Q: The target is an HNH endonuclease from a virus, a member of a family of DNA-cutting enzymes. Its sequence, which may be one domain of the protein, is: MYISKKMKCISVNHGRSGMFKPGEIYMAQKLKSSTGSFYVRNSKGHLMFLNGGEGTKVMAHAMVIAEFEEVKDGDK
The binder is an antibody Fv, numbered sequentially along each chain. It starts as: VH: EVQLVESGPALVKPTQTLTLTCSFSGFSLSTSGIDASWIRQPPGKALEWLALIYYSDGSNYITYSSSLKTRLTISKDTSKSQVVLTMTNMDPVDTATYYCARTYQIDEKRNFLFYLWGRGTLVTVSS VL: QPVLTQPPSASGTPGQRVTISCSGSSSIIGKSGVSWYQQVPGTAPKLLIYGPDFYSSGVPDRFSGSKSATSASLAISGLQSEDEADYYCAADDSSLGDPGVFGGGTKLTVL

Structure prediction before any mutation:
């Protein structure tokens, strides 16, 4: 069984345009039983780990590819 | 930055028991939630998976290489952020670099990825 | 019989496209994903790709994975000298219960 949460892209590394678009919402997923990171599907259809910033960043080694914030349900 | 470091003896005599420790650092997650594997590589040869421990629903589950399972024991010490491998009755053919790897269960059919590796430790088995 | 079979070597010149194959049974490759690992000499392996669409962060766009019922392929376009490494495929072997059976590895040489 999978769990999901909404993640809004807030920034993308300048040289990495085309993977994620700032302002867009992406669905992060993982197996409920997994102890590892959530992953998101980028604009090319590839799945990538949210492996940095305590689940808010897609990292390539020490470089930040993209940053995200969790979107809560509701109006406020 | 997340890091895994293997430690243990560099030299072991035939028939002795090898004990290797994998230490995890830089994690924001509880060590009770760490899934880990041991993989070895004889010099100049292919990678060989040895053992896996993974955490699910309050319990650790363990799988061993079918060919080596009678010689292997894997355990986890969550208070020390460590995973330990014991391999009995060492033989010169067991000379290899031993890696620990953080493991990720990608699906419910128990497919696992080895997505973060330690630097490895060379263990030589020789009289 | 090895569960996963790779050619022992592959080569190409800078700028060319090379593929590395990984052959196995349909019950493994057809159902399970195949993961690919790169090992630069003297270093630990690192995960590149799982299946056709799971990519580790930092993997260049020129790397791609594909599969058929009994084969998986790692393709590298625009080959560069830094791609010279050993490449391993891995899969779960449910018949033995082994979650990480590796192929024999392929040494890629960039000429």
């Amino acid at each position: 069984m999978y769990i999901s949460k909404k993640m809004k892209c807030i920034s993308v590394n300048h040289g990495r345009s085309g993977m994620f678009k700032p302002g867009e919402i992406y669905m992060a997923q993982k197996l409920k039983s997994s102890t590892g990171s959530f992953y998101v599907r980028n604009s090319k259809g590839h799945l990538m780990f949210l492996n940095g910033g305590e689940g808010t960043k897609v990292m390539a080694h020490a470089m930040v590819i993209a940053e995200f914030e969790e979107v809560k349900d509701g109006d406020k | 930055e997340v890091q895994l470091v293997e430690s243990g003896p560099a030299l072991v005599k035939p028939t002795q028991t090898l004990t290797l420790t994998c230490s995890f650092s830089g994690f924001s997650l509880s060590t009770s939630g760490i899934d880990a594997s041991w993989i070895r590589q004889p010099p100049g040869k292919a990678l060989e998976w040895l053992a896996l421990i993974y955490y699910s629903d309050g319990s650790n589950y363990i799988t061993y290489s079918s060919s080596l399972k009678t010689r292997l024991t894997i355990s986890k010490d969550t208070s020390k952020s460590q995973v330990v491998l014991t391999m009995t009755n060492m033989d010169p053919v067991d000379t290899a670099t031993y890696y620990c790897a953080r493991t990720y269960q990608i699906d419910e059919k128990r497919n696992f990825l080895f997505y973060l590796w330690g630097r490895g430790t060379l263990v030589t088995v020789s009289s | 019989q090895p569960v996963l079979t790779q050619p022992p070597s592959a080569s190409g010149t800078p700028g060319q496209r090379v593929t590395i194959s990984c052959s196995g049974s349909s019950s493994i490759i057809g159902k399970s994903g195949v993961s690919w690992y790169q090992q630069v000499p003297g270093t630990a392996p690192k995960l590149l790709i799982y299946g056709p669409d799971f990519y580790s962060s930092g993997v260049p766009d020129r790397f791609s994975g594909s599969k058929s019922a009994t084969s998986a392929s790692l393709a590298i376009s625009g080959l560069q000298s830094e791609d010279e490494a050993d490449y391993y495929c891995a899969a779960d072997d449910s018949s033995l219960g082994d979650p990480g059976v590796f192929g024999g590895g392929t040494k890629l040489t960039v000429l």
Which part of the target does it face?

A: A mostly greasy patch. Leu31, Tyr39, Leu47, Met48, Phe49, Met59 and Ala60 supply nonpolar or aromatic surface, a loop from Ser33 to Ser37 adds polar groups, and Lys44 adds positive charge. At the start, heavy-chain Asp35 hydrogen-bonds to Thr35, heavy-chain Tyr104 lies against Phe49, and the light chain runs along Leu47. These structures and outcomes are all computed: a structure prediction model's view of the interface decides each one, and no assay is involved.

Q: The first step is heavy-chain p.Ser28Glu, in CDR-H1. Does it leave the binder binding the target better or worse than the starting design?

A: Neither; predicted binding looks about equal, so the start remains the working design. Ser28 only grazes the target's Glu54, while Glu28 rests against it. Both are negatively charged, so repulsion may cancel whatever the added contact offers.

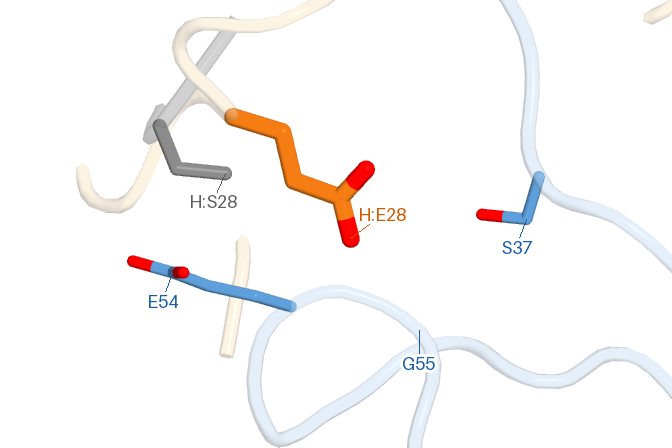
Heavy-chain p.Ser28Glu, with the old side chain in gray, the new one in orange and the target's Ser37, Glu54 and Gly55 in blue. These views use one predicted model apiece and draw its polar contacts as dashes; the discussion ignores those that don't recur across predictions.

Q: Next, four mutations together: heavy-chain p.Gln105Leu, p.Ile106Trp and p.Leu113Met in CDR-H3, and light-chain p.Asp53Glu in CDR-L2. Rate them as positive, negative or null for affinity.

A: Positive, most likely, and by a large predicted margin; all four enter the working design. Gln105 lies on the target's Leu31; Leu105 keeps that contact, reaches Ser34 and gains a backbone hydrogen bond to it. Ile106 only brushes the target, whereas Trp106 covers Tyr39 and Leu47. Met113 makes light contact with Phe49, where Leu113 has no steady partner. Glu53 keeps the backbone pairing with Leu47 and adds side-chain contact. More nonpolar surface on a greasy patch is a plausible reason, but the four aren't separated, so none earns the credit alone.

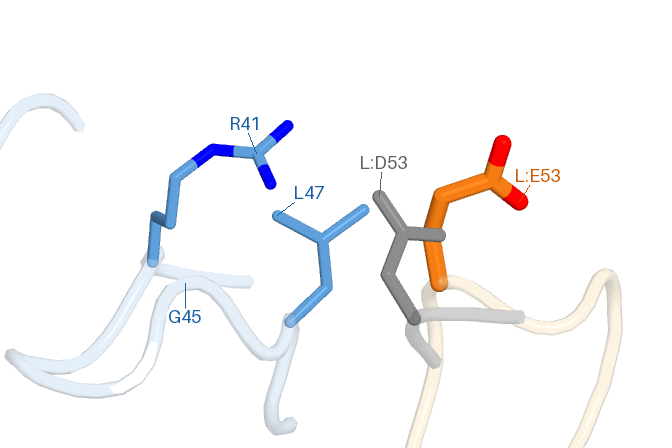
Light-chain p.Asp53Glu beside the target's Arg41, Gly45 and Leu47.

Q: Heavy-chain p.Asn60Asp, in CDR-H2: is it likely to hurt the interaction with the target?

A: Yes, it likely hurts it, and badly; the working design stays put. Asn60 has no steady contact with the target, and with Asp60 the model no longer gives a dependable placement. The mutation adds a negative charge, but the contacts don't explain so large a predicted loss.

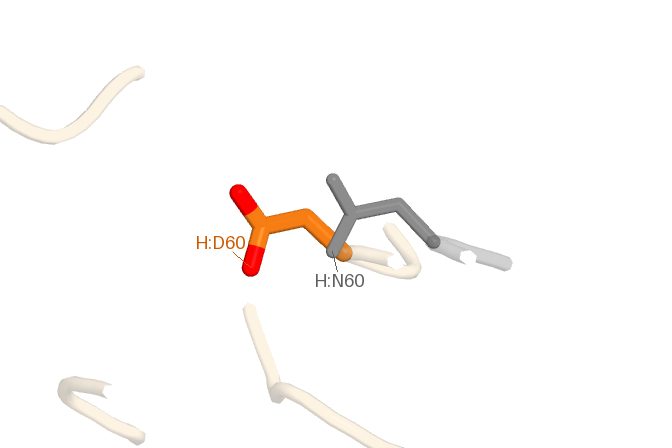
Heavy-chain p.Asn60Asp, with no target residue close enough to be drawn.

Q: Light-chain p.Ser57Ala, in CDR-L2. I need a binder at least as good as the working design; does this variant clear that bar?

A: Yes, and it is predicted to surpass it, so Ala57 is carried forward. Ser57 hydrogen-bonds to the backbone of the target's Met59 and touches Ala60. Ala57 gives up the hydrogen bond and keeps the Ala60 contact. A small nonpolar side chain may suit these nonpolar neighbors well enough to cover the loss.

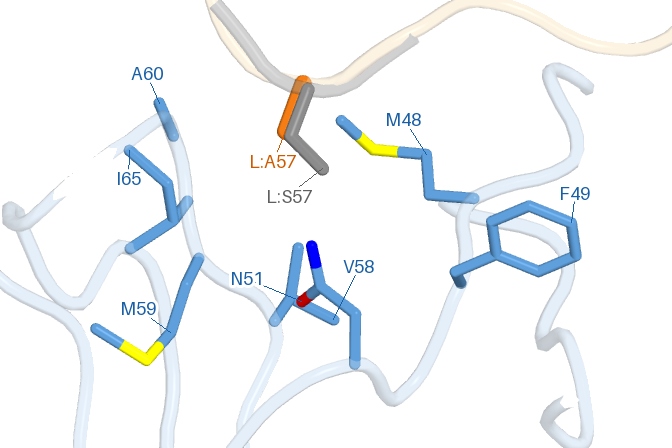
Light-chain p.Ser57Ala near the target's Met48, Phe49, Asn51, Val58, Met59, Ala60 and Ile65.

Q: Now heavy-chain p.Asp57Arg with light-chain p.Glu53Leu, p.Phe54Leu and p.Tyr55Trp. Do they help or hurt?

A: They hurt, with a large predicted loss, and are dropped. In the working design, Asp57 just touches the target's Ser33, Glu53 and Tyr55 pair with the backbone of Leu47, Phe54 covers Leu47, Met48 and Phe49, and Tyr55 also lies on His46. The variant has no trustworthy pose, so none of these contacts can be relied on. Changing three neighboring CDR-L2 residues at once may disturb the loop, but the blame can't be divided.

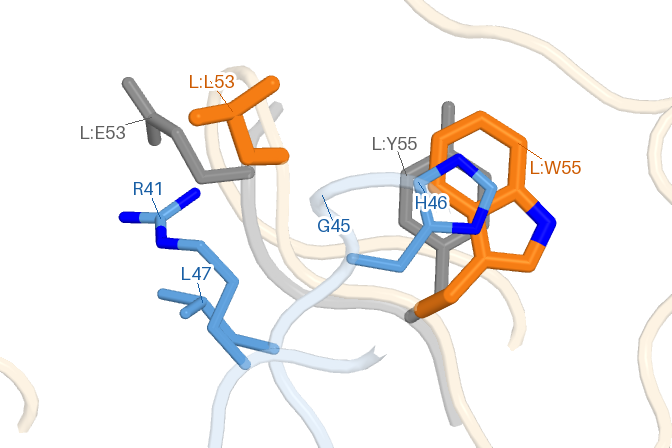
Light-chain p.Tyr55Trp and p.Glu53Leu near the target's Arg41, Gly45, His46 and Leu47.

Q: Heavy-chain p.Asp35His, in CDR-H1: does the binder bind better or worse than the working design?

A: Worse, by a wide predicted margin, so Asp35 stays. Asp35 hydrogen-bonds to the target's Thr35; His35 merely grazes it. Heavy-chain Leu105 also loses its contact with Ser34. The lost hydrogen bond is the likeliest reason.

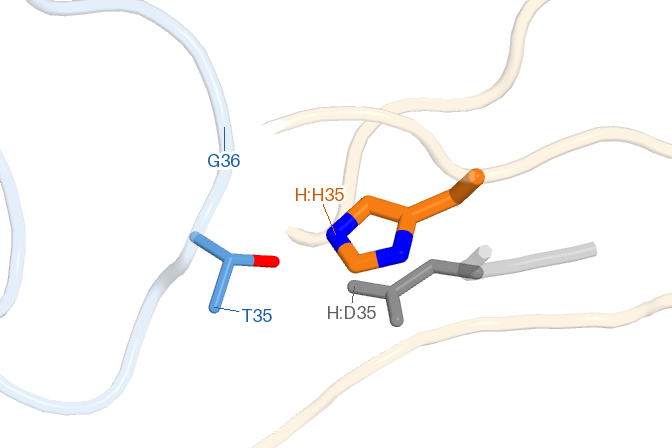
Heavy-chain p.Asp35His beside the target's Thr35 and Gly36.

Q: Rate light-chain p.Ala57Phe as positive, negative or null for affinity.

A: Negative, most likely, and strongly so; Ala57 stays. Ala57 sits snugly on the target's Ala60, while Phe57 leaves the model without a reliable pose. Phe is nonpolar too, so size is the probable problem.

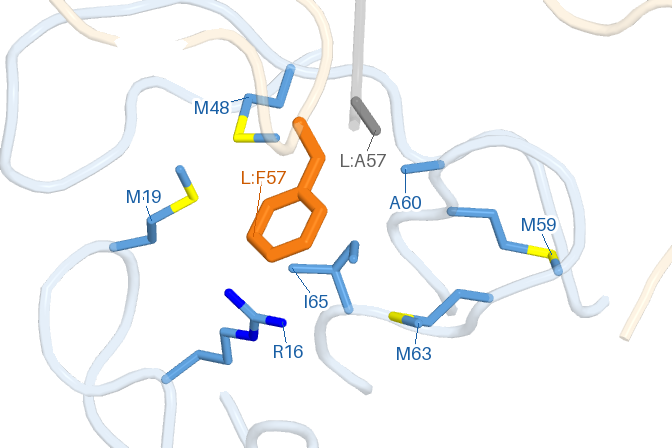
Light-chain p.Ala57Phe near the target's Arg16, Met19, Met48, Met59, Ala60, Met63 and Ile65.

Q: Four together: heavy-chain p.Tyr55Ser, p.Ser56Leu and p.Asp107Trp, with light-chain p.Ala57Tyr. Are they likely to hurt the interaction?

A: Yes, they likely hurt it severely, and the working design is unchanged. Heavy-chain Tyr55 rests on the target's Thr35, Ser56 skims Ser33, and Asp107 skims Tyr2 and Leu31. The predicted placement becomes unreliable in the variant. Tyr57 is another bulky ring where Phe57 fails alone, which may be enough, though the other three could contribute.

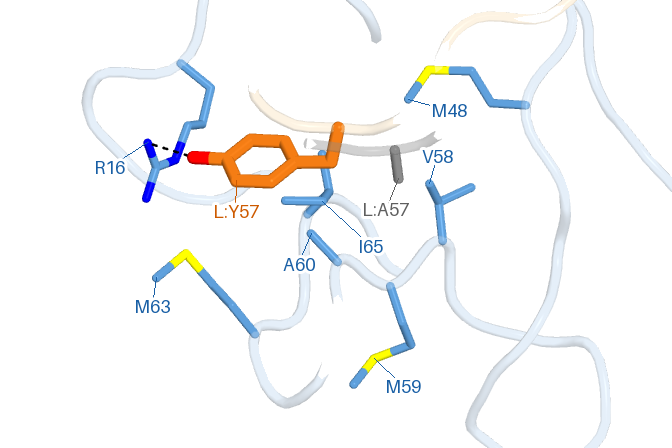
Light-chain p.Ala57Tyr near the target's Arg16, Met48, Val58, Met59, Ala60, Met63 and Ile65.

Q: Heavy-chain p.Asp57His, p.Glu108Trp and p.Met113Trp, with light-chain p.Tyr55Ile. Does that variant at least match the working design?

A: No, it is predicted to fall far short, and nothing is kept. Glu108 hydrogen-bonds to the backbone of the target's Met1 and lies along Leu31, Met113 covers Phe49, and light-chain Tyr55 sits on His46. The model places none of the replacements with confidence. Trp108 cannot replace the carboxylate's hydrogen bond in kind, and Ile55 lacks an aromatic ring, but the separate effects remain unknown.

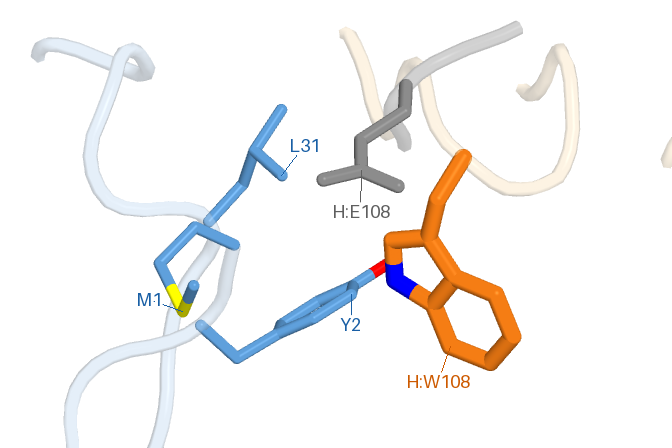
Heavy-chain p.Glu108Trp, laid onto the earlier design's pose, with the target's Met1, Tyr2 and Leu31.

Q: Heavy-chain p.Leu105His and p.Tyr115Leu, both in CDR-H3: help or hurt?

A: They hurt, by a large predicted margin, and are left out. Leu105 packs against the target's Leu31 and Ser34 and has a backbone hydrogen bond to Ser34; His105 only skims that area. Leu115 still covers Phe49, as Tyr115 does, but heavy-chain Tyr104 loses contact with Ser37. His is more polar than Leu and probably suits Leu31 less, though the pair isn't separated.

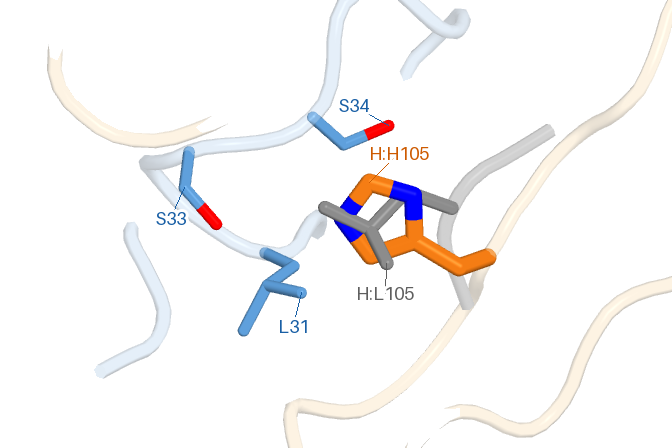
Heavy-chain p.Leu105His beside the target's Leu31, Ser33 and Ser34.

Q: Light-chain p.Gly33Pro, in CDR-L1, with light-chain p.Ala57Ser. Is the binder better or worse?

A: Better, by prediction, and both are carried forward. Residue 33 has no steady target contact as Gly or Pro. Ser57 restores the hydrogen bond to the backbone of the target's Met59 and keeps the Ala60 contact. Since Ala57 beats Ser57 in an earlier background, the serine alone is an uncertain explanation. Proline may stiffen the loop, but nothing here isolates it.

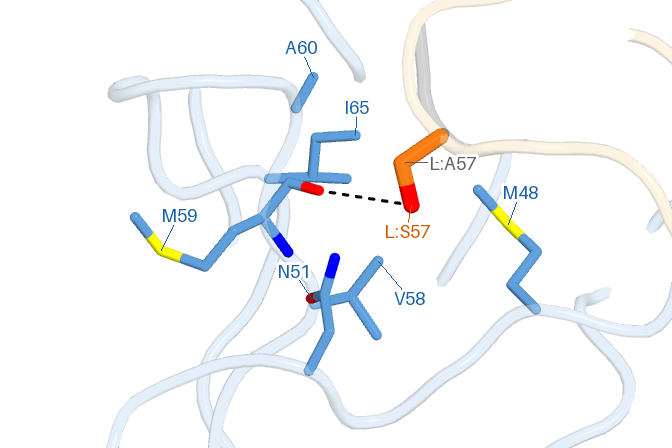
Light-chain p.Ala57Ser near the target's Met48, Asn51, Val58, Met59, Ala60 and Ile65.

Q: Rate heavy-chain p.Tyr115His as positive, negative or null for affinity.

A: Negative, most likely, with a large predicted drop, so Tyr115 stays. Tyr115 lies against the target's Phe49; with His115 the pose is no longer dependable. His offers a smaller, more polar ring, probably a poorer partner for Phe49.

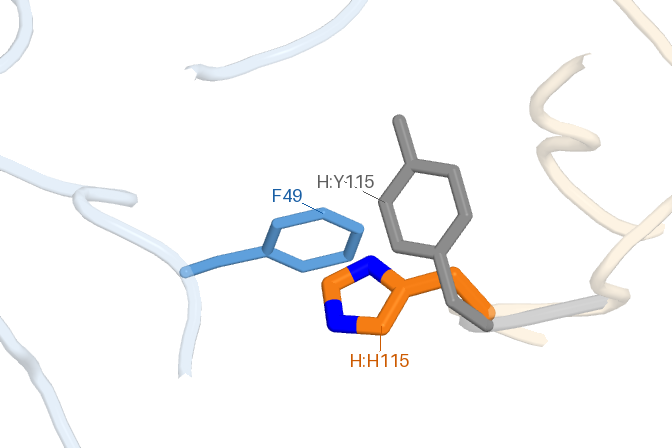
Heavy-chain p.Tyr115His, laid onto the earlier design's pose, with the target's Phe49.

Q: Light-chain p.Phe54Leu and p.Asp98Ile: are they likely to hurt the interaction?

A: No, it probably stays about the same, and the working design keeps Phe54 and Asp98. Leu54 holds on to the target's Leu47 and Phe49 but lets go of Met48. Residue 98 has no steady contact either way, and heavy-chain Glu1 loses His61. Leu is still nonpolar, which may be why the patch tolerates it.

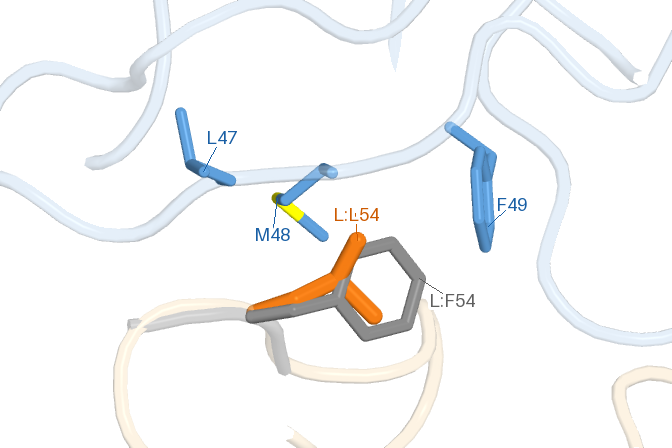
Light-chain p.Phe54Leu beside the target's Leu47, Met48 and Phe49.

Q: Heavy-chain p.Asp35Gln and p.Trp106Ile, with light-chain p.Tyr55Asn and p.Ser57Phe. Does this variant clear the bar?

A: No, it falls well short by prediction, and none is adopted. It puts at risk the Asp35 hydrogen bond to the target's Thr35, Trp106's cover over Tyr39 and Leu47, and Tyr55's contact with His46, and the new pose can't be trusted. Phe57 already fails alone in an earlier background, so its bulk is a likely contributor; the other shares are unknown.

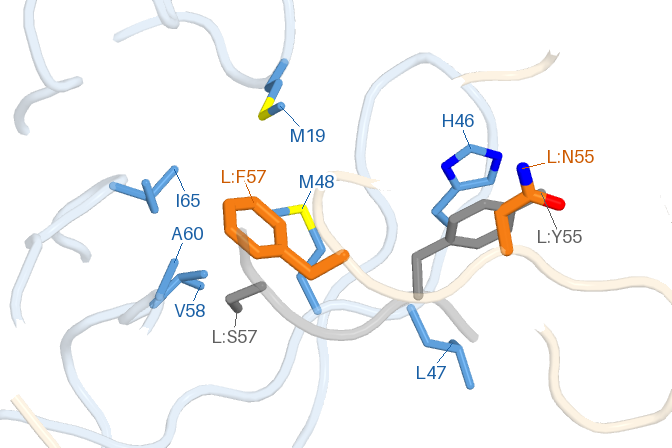
Light-chain p.Ser57Phe and p.Tyr55Asn near the target's Met19, His46, Leu47, Met48, Val58, Ala60 and Ile65.

Q: Does light-chain p.Phe54Tyr help or hurt?

A: It hurts, and the predicted loss is large, so Phe54 stays. Yet Tyr54 still touches the target's Leu47, Met48 and Phe49, just as Phe54 does. Heavy-chain Glu1 loses His61, but that also happens with Leu54 at no clear cost. The contacts therefore don't settle it; a polar hydroxyl among nonpolar side chains is a possible reason.

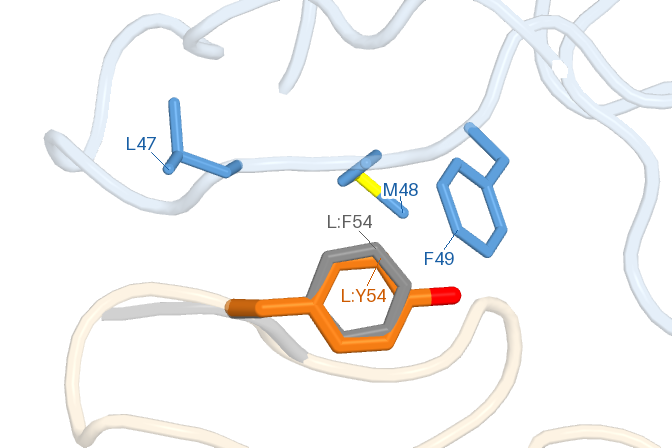
Light-chain p.Phe54Tyr beside the target's Leu47, Met48 and Phe49.

Q: Light-chain p.Tyr55Arg: better or worse than the working design?

A: Worse, by a large predicted margin; Tyr55 is retained. Tyr55 lies on the target's His46 and pairs with the backbone of Leu47, and the model cannot place Arg55 reliably. Arg lacks the aromatic ring and brings positive charge close to Lys44, a probable mismatch.

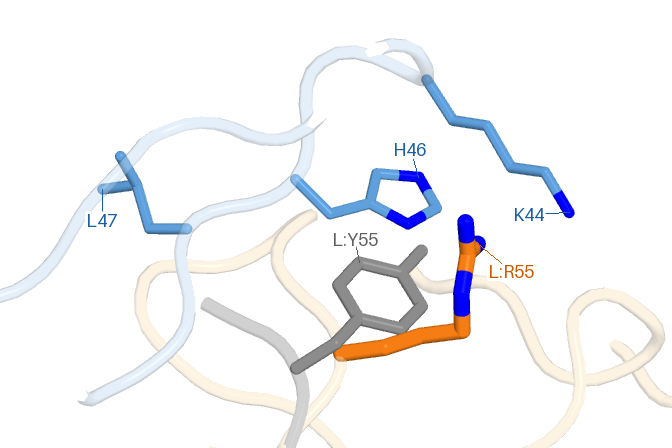
Light-chain p.Tyr55Arg, laid onto the earlier design's pose, with the target's Lys44, His46 and Leu47.

Q: Rate heavy-chain p.Asp107Ala with p.Tyr115His.

A: Negative, most likely, and heavily so; neither is kept. Asp107 only skims the target's Tyr2 and Leu31, while Tyr115 covers Phe49. His115 fails alone in this same working design, so it probably accounts for much of the loss. The effect of Ala107 stays open.

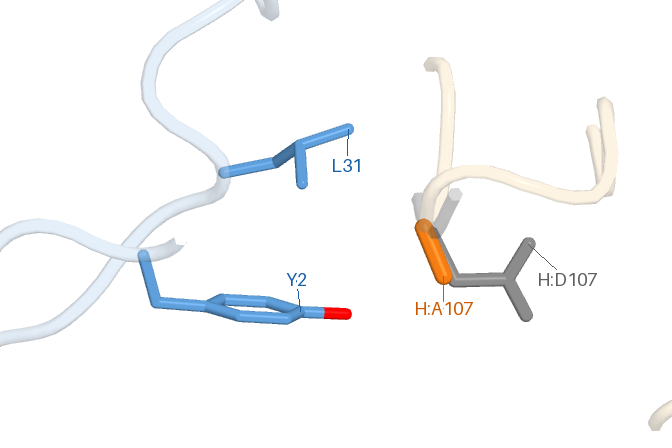
Heavy-chain p.Asp107Ala, laid onto the earlier design's pose, with the target's Tyr2 and Leu31.

Q: Heavy-chain p.Tyr115Asn, with light-chain p.Glu53Val, p.Tyr55Ile and p.Ser57Glu. Are they likely to hurt the interaction?

A: Yes, they likely hurt it greatly, and the working design stands. The mutations alter the residues that meet the target's Phe49, Leu47, His46 and Ala60, and the model finds no dependable pose. Asn115 and Ile55 both remove aromatic rings, and Glu57 puts a charge in a mostly nonpolar pocket. Any of these may matter, but they can't be told apart.

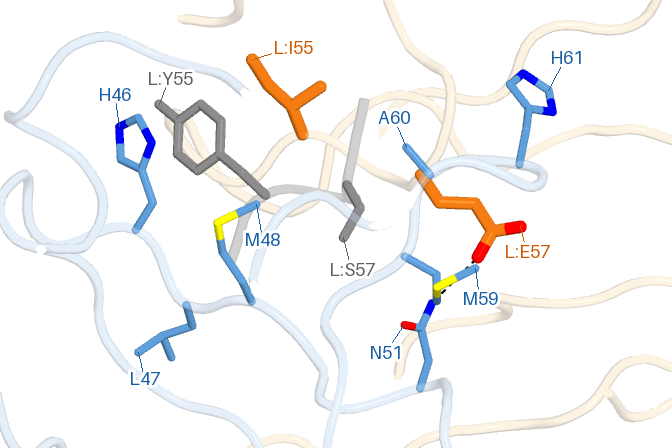
Light-chain p.Ser57Glu and p.Tyr55Ile near the target's His46, Leu47, Met48, Asn51, Met59, Ala60 and His61.

Q: Which design is best overall?

A: The one formed when Pro33 and Ser57 join the light chain, predicted to be far better than the start. It differs from the start by heavy-chain Leu105, Trp106 and Met113 and light-chain Pro33 and Glu53; light-chain position 57 is back to its original serine. Its sequence is: VH: EVQLVESGPALVKPTQTLTLTCSFSGFSLSTSGIDASWIRQPPGKALEWLALIYYSDGSNYITYSSSLKTRLTISKDTSKSQVVLTMTNMDPVDTATYYCARTYLWDEKRNFMFYLWGRGTLVTVSS VL: QPVLTQPPSASGTPGQRVTISCSGSSSIIGKSPVSWYQQVPGTAPKLLIYGPEFYSSGVPDRFSGSKSATSASLAISGLQSEDEADYYCAADDSSLGDPGVFGGGTKLTVL

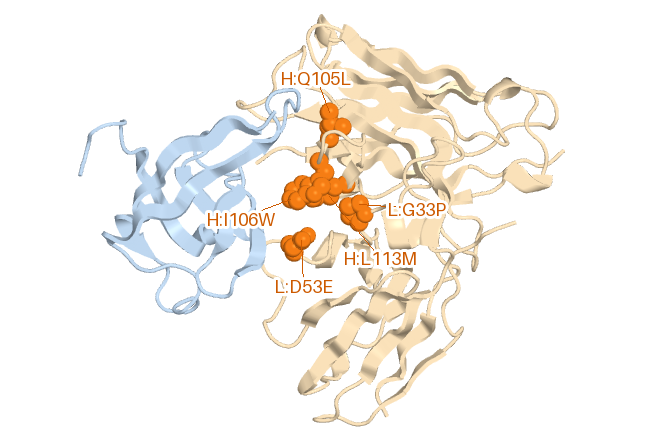
The whole final complex, with the target in pale blue, the binder in pale orange and the side chains that differ from the start as orange spheres.

Q: So what does this target want from a binder?

A: The predictions favor nonpolar and aromatic side chains over the greasy patch, with a few well-placed polar contacts around it. In the heavy chain, Leu105 and Trp106 cover Leu31, Tyr39 and Leu47, though their gain arrives as part of a group. Keep Tyr115 against Phe49: His fails there alone. Keep Asp35 for its hydrogen bond to Thr35, since His fails there too. Glu108, bonded to the backbone of Met1, looks worth keeping, but it is only tested in a group.

In the light chain, position 54 wants a nonpolar side chain: Phe is best supported, Leu looks tolerable, and Tyr is predicted to hurt. Keep Tyr55 on His46, and avoid Arg there. Position 57 wants something small, Ser or Ala, and Phe is too much. Asp61 suits Lys44 through a salt bridge, although no step tests it.

Two cautions remain. Heavy-chain Asn60 touches nothing steadily, yet Asp there is predicted to be very costly, so a residue without contacts isn't automatically free to change. And Tyr54 keeps its contacts but still loses, so a contact list alone doesn't guarantee a good design.